User: Which surface of the transcriptional regulator SarZ does this minibinder cover?

Target: MDLNQYWTDIYYYLHYTHGEEKVTHQMIRIMQHIDKKERVGVRDIAHLLQISQNTASEHMKRLIQKGYVEKGRDPKDERKVVLSLTPNGKNILFHHTSLDEKKLEAVYTHLSKEEQAMIEAAFRRLSEEAKRCFSS

Starting binder: SMEDKLIRLMKESGAKSPFGFLDWLYSNKPKVAQQNADMSLDEFFKIWEKYMKIKKKEEEKNGGKKNN

Predicted starting complex, target first:
């Protein structure tokens, strides 16, 4: 409960905001969906954005041209095309969902070394447990 | 302008974060979401920051006069 409130503040103030002209809010929304869901096709993107399949296909072609997304076959039905993030797409998504190192360092200059260590240990433990519970 | 429209919608949404607003926008105003779909993420965050300044200024005007 309180952790969610603190996380919302941390994300709002410290998220990565460097101006990459080629990254739009819609690109991030699409890529997050592909990263978080299994067996995503163009129809799922059309539903996600509430647009036609033709329009969603155009958005997907753009992401493929940028090298962030690739087409593959559904392992359970090779007639169906599924979308996945490329290594570069995963990297771009990670950078836009991680904390800005410069902003984090600026905040850290106001904390004692003990406070910094406590924060790092708490986040490490939470991250490890989250991975244990949900990574597969 | 699209900026002014987005700021009015941000206030209407009651969202507390830019991604919370995007979730609201795509769900409630998908045509507007598509009208600005090519907006850079950086430009979108700058509009959100402008909204937050307006909101803070309104809160200071009302709250400052009522905070003892």
């Amino acid at each position: 409960m309180d952790l969610n409130q603190y996380w919302t503040d941390i994300y709002y103030y410290l998220h990565y905001t460097h101006g990459e002209e080629k990254v739009t809010h819609q690109m991030i929304r699409i890529m997050q969906h592909i990263d978080k869901k299994e067996r995503v096709g163009v129809r799922d993107i059309a539903h996600l954005l509430q647009i036609s399949q033709n329009t969603a296909s155009e958005h997907m072609k753009r992401l493929i041209q940028k090298g962030y997304v690739e087409k593959g076959r559904d392992p359970k039905d090779e007639r169906k095309v599924v979308l996945s993030l490329t290594p570069n797409g995963k990297n771009i998504l990670f950078h836009h969902t991680s904390l800005d190192e410069k902003k984090l360092e600026a905040v850290y200059t106001h904390l004692s070394k003990e406070e910094q260590a406590m924060i790092e240990a708490a986040f490490r433990r939470l991250s490890e447990e989250a991975k244990r519970c949900f990574s597969s | 302008s699209m900026e002014d429209k987005l700021i009015r919608l941000m206030k209407e949404s009651g969202a507390k974060s830019p991604f919370g607003f995007l979730d609201w926008l795509y769900s409630n105003k998908p045509k507007v979401a598509q009208q600005n779909a090519d907006m850079s993420l950086d430009e979108f965050f700058k509009i959100w920051e402008k909204y937050m300044k307006i909101k803070k200024k309104e809160e200071e005007k009302n709250g400052g006069k009522k905070n003892n």

Model: It covers parts of several helices and their neighboring loops, a surface that mixes aromatic and polar side chains. All structures and binding effects here are computed, not measured. Each variant is compared with the reference, the best design so far.

User: What does L41→Y do in the binder's fourth helix?

Model: It is predicted to stabilize the complex greatly, and it becomes the reference. The starting binder has no reliable placement, whereas Y41 now rests against the target's Y11, H25 and I28. A broad ring probably fills this partly aromatic patch better than leucine.

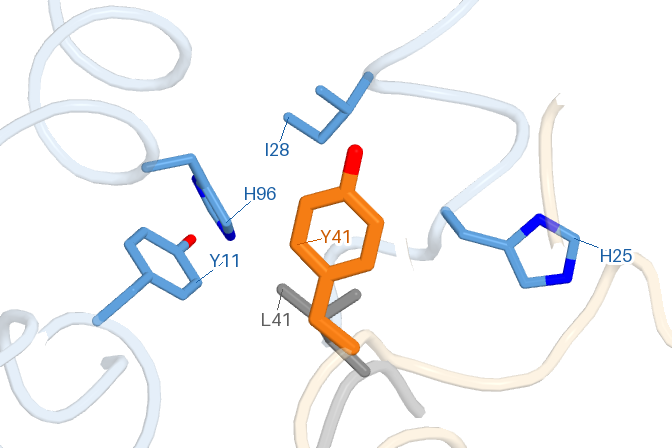
L41→Y, with the old binder laid onto the new pose, shows the old side chain in gray, the new in orange, and target Y11, H25, I28 and H96 in blue. The close-ups each come from a single predicted structure, whose polar contacts are dashed; the text follows the consensus of the predictions, so the two can differ.

User: And D42→P, next door?

Model: Predicted stability is about the same, so D42 stays. Its hydrogen bond to the target's H15 gives way to proline packing against H15 and H18, possibly an even trade.

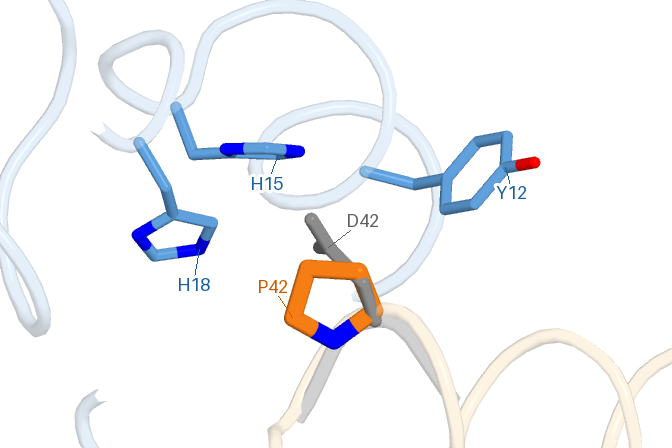
D42→P is shown with target Y12, H15 and H18.

User: What about Y41→K?

Model: A large destabilization is predicted, and the reference keeps Y41. With lysine, the binder can no longer be placed reliably. A flexible, charged chain is presumably a poor substitute for the ring against the target's Y11, H25 and I28.

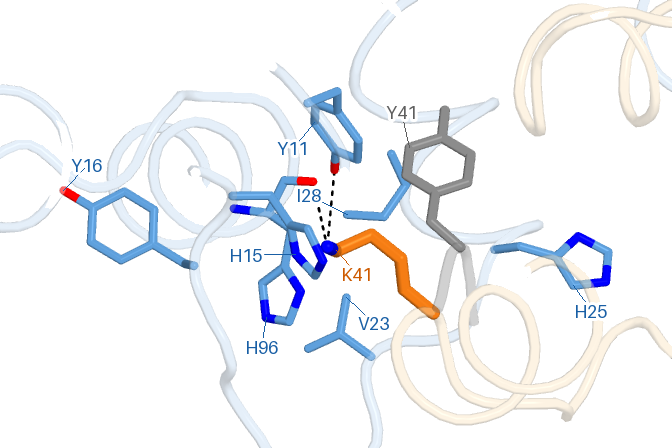
Y41→K appears among target residues including Y11, H25 and I28.

User: How does E49→V fare, further along that helix?

Model: It is predicted to destabilize the complex severely and is dropped. E49 only grazes the target's Y12 and Y13, yet valine leaves the binding mode uncertain. Those faint contacts don't explain the loss, though valine's low helix propensity may contribute.

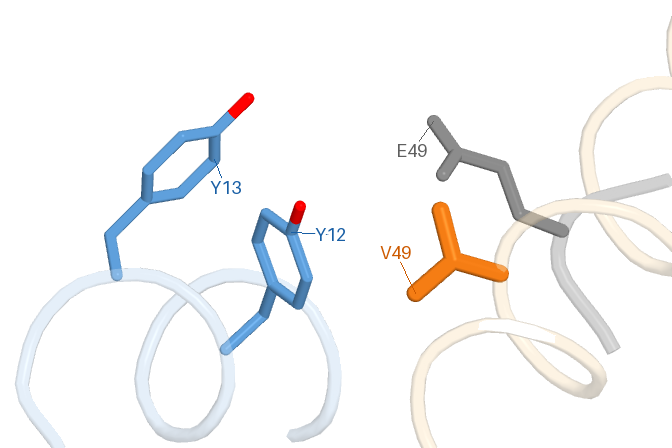
E49→V is drawn beside target Y12 and Y13.

User: What happens with Q34→N in the binder's third helix?

Model: The complex is predicted to be destabilized, so Q34 remains. Both amides hydrogen-bond to the target's Q26 and touch I51, but the shorter asparagine bonds to the target's L49 backbone instead of H59. Nearby, binder Y26 switches its hydrogen bond from target H25 to Q26 and stops packing against Q26, while binder S27 loses its backbone bond to target Q50. Glutamine's reach may keep this whole region aligned.

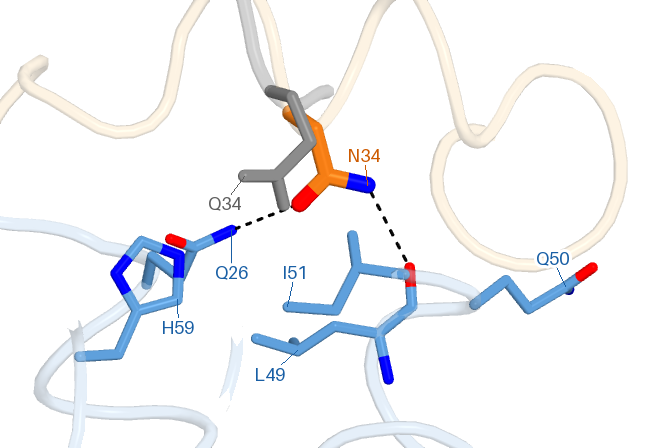
Q34→N is shown with target Q26, L49, Q50, I51 and H59.

User: And G63→K, near the binder's C-terminus?

Model: This edit is predicted to be neutral and is not kept. Neither residue makes lasting contact with the target.

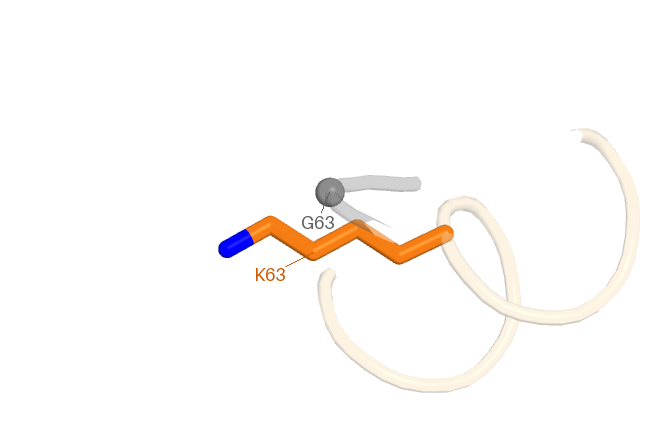
G63→K has no target residue close enough to be drawn.

User: What does F44→I do in the fourth helix?

Model: It is predicted to stabilize the complex and joins Y41 in the reference. Phenylalanine has no persistent target contact, while isoleucine packs against the target's H25. Both are hydrophobic, so the compact, branched shape probably accounts for the better fit.

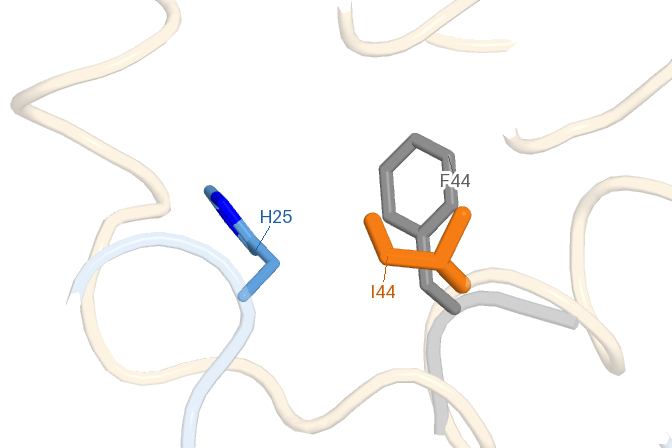
F44→I appears beside target H25.

User: With I44 present, what does D42→P do?

Model: Predicted stability hardly moves, and the reference stands. Proline replaces the hydrogen bond to the target's H15 with packing against the same residue.

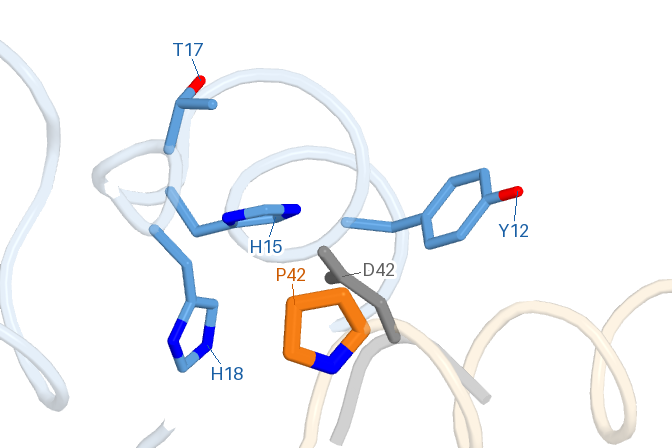
D42→P is drawn with target Y12, H15, T17 and H18.

User: What about D23→W in the binder's second helix?

Model: Strong destabilization is predicted, so the edit is discarded. D23 forms a salt bridge with the target's R29. Tryptophan lies against that arginine but cannot complement its charge, and its bulk may be hard to accommodate.

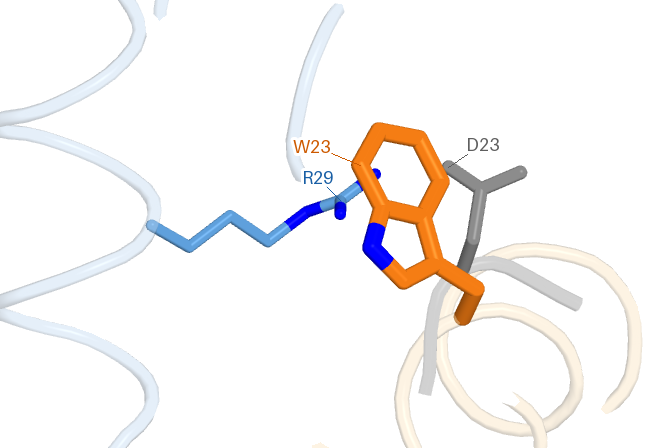
D23→W is shown beside target R29.

User: And D23→Q?

Model: It is predicted to destabilize the complex too, though less than tryptophan, and D23 stays. The salt bridge to target R29 becomes a hydrogen bond, and binder Y26 loses its packing against target Q26. Together, these variants suggest that a neutral polar group only partly replaces the negative charge.

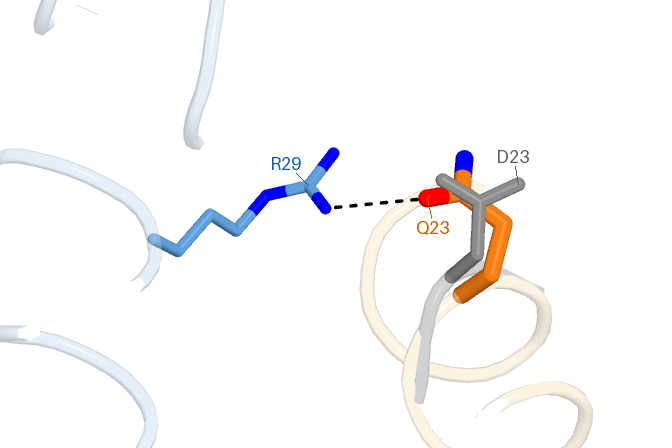
D23→Q is shown beside target R29.

User: How does E49→F fare?

Model: Phenylalanine is predicted to stabilize the complex and is carried forward with Y41 and I44. In the outgoing reference, E49 has no sustained target contact, whereas F49 reaches the target's T8 and Y12. Given the valine result, hydrophobicity alone seems insufficient: the ring's reach and flat face probably matter.

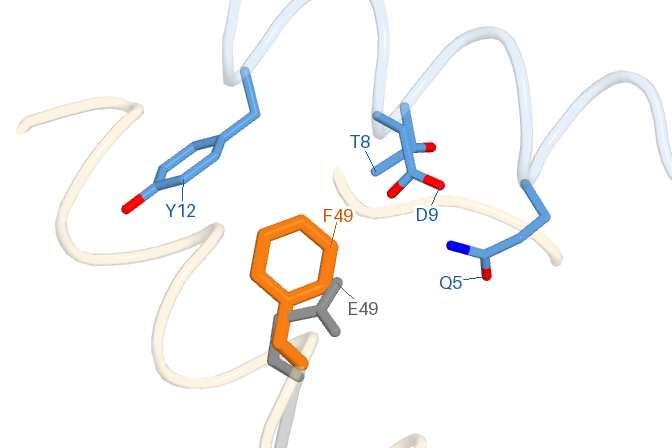
E49→F appears with target Q5, T8, D9 and Y12.

User: What does S27→K do in the second helix?

Model: No appreciable change in stability is predicted, so S27 remains. Either residue hydrogen-bonds to the target's Q50 through its own backbone, which may explain why the side chain matters little.

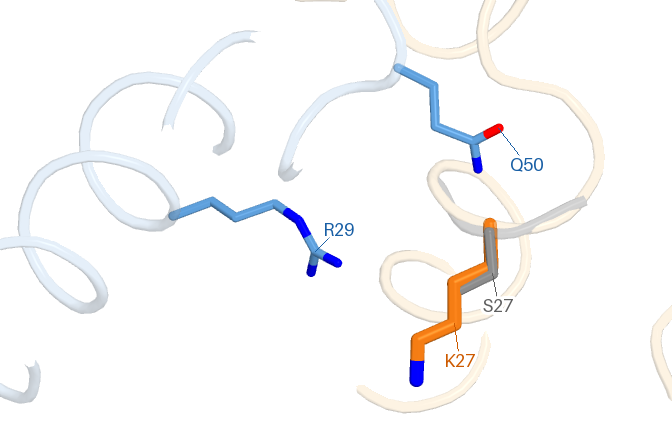
S27→K is drawn with target R29 and Q50.

User: And S40→T, in the loop before the fourth helix?

Model: The complex is predicted to be about as stable, and S40 is retained. Serine only brushes the target's K22 through H25. Threonine packs against K22, but binder E43 loses its salt bridge to that lysine, so the effects may cancel.

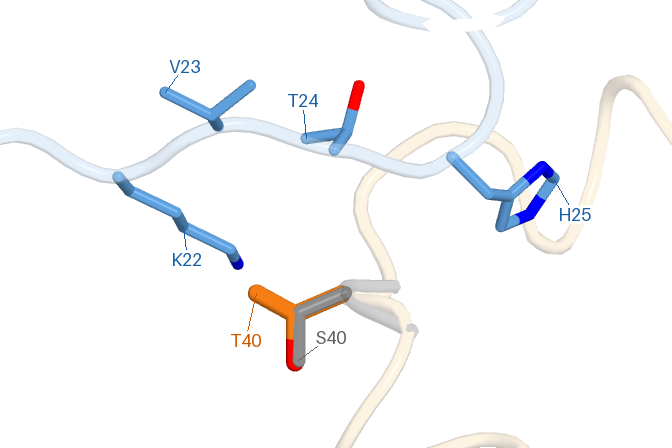
S40→T is shown with target K22, V23, T24 and H25.

User: What about D42→P now that F49 is in place?

Model: The prediction is again neutral, leaving D42 in the reference. Packing against the target's H15 once more replaces the hydrogen bond. Proline is probably tolerated because this position lies in the helix's first turn.

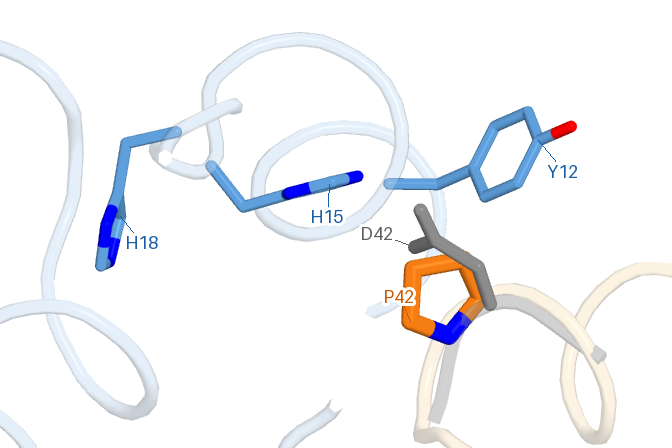
D42→P appears with target Y12, H15 and H18.

User: What happens with Y26→M in the second helix?

Model: It is predicted to destabilize the complex greatly and is not adopted. Y26 nestles against the target's H25, Q26, R29 and L49, hydrogen-bonding to H25 and, through its backbone, to Q50. Methionine keeps only the R29 contact. Binder S27 and P30 also lose hold of target Q50, and binder Q34 loses its bond to target Q26. A new bond from binder D42 to target H18 does not compensate. The rigid ring and its hydroxyl likely organize the surrounding interface.

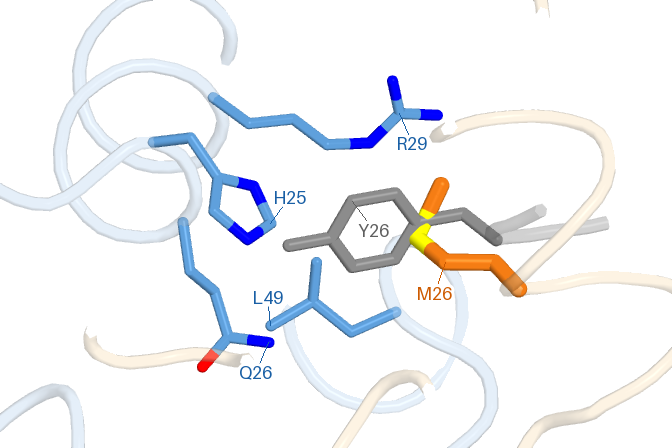
Y26→M is drawn with target H25, Q26, R29 and L49.

User: And K16→I, in the loop before that helix?

Model: Destabilization is predicted, so K16 stays. Both side chains lean on the target's N4, and the contacts don't explain the difference.

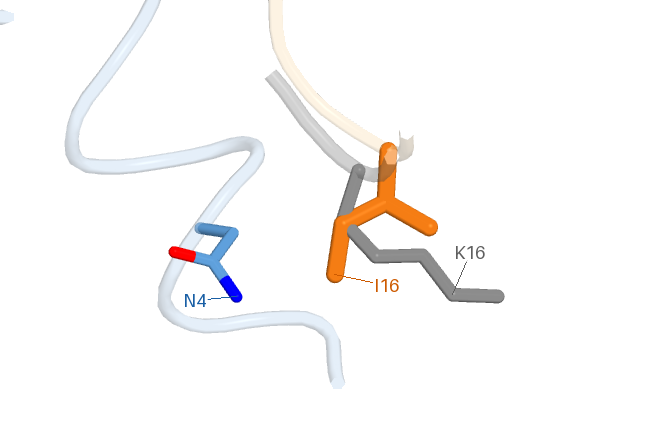
K16→I is shown beside target N4.

User: Which design is best overall?

Model: It is L41→Y/F44→I/E49→F, predicted to form a far more stable complex than the starting binder, with a confidently modeled interface.

Final binder: SMEDKLIRLMKESGAKSPFGFLDWLYSNKPKVAQQNADMSYDEIFKIWFKYMKIKKKEEEKNGGKKNN

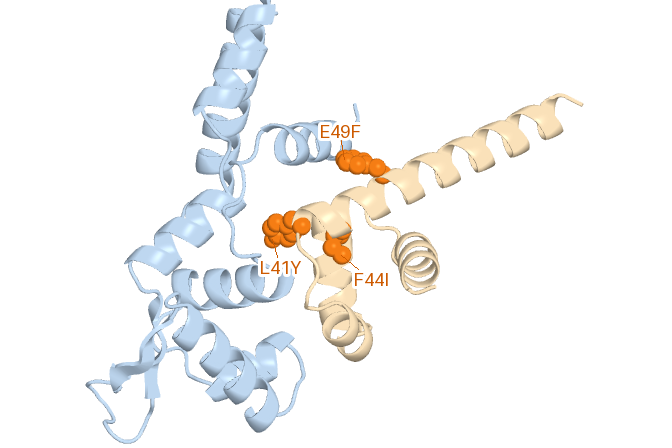
The whole final complex shows the target in pale blue and the binder in pale orange, with the side chains of L41→Y/F44→I/E49→F as orange spheres.

User: What does this target want from a binder?

Model: The predictions favor close packing around the target's H25, with tyrosines at binder positions 26 and 41 and isoleucine at 44. They also favor an aromatic ring at 49, which joins binder F45 against the target's T8 and Y12. Among polar contacts, they prefer a negative charge at 23 facing target R29, and glutamine at 34 reaching target Q26 and H59. Lysine is preferred to isoleucine at 16, while positions 27, 40, 42 and 63 tolerate the edits tried.

They argue against replacing the interface tyrosines with flexible chains, removing the charge at 23, shortening the amide at 34, or placing valine at 49.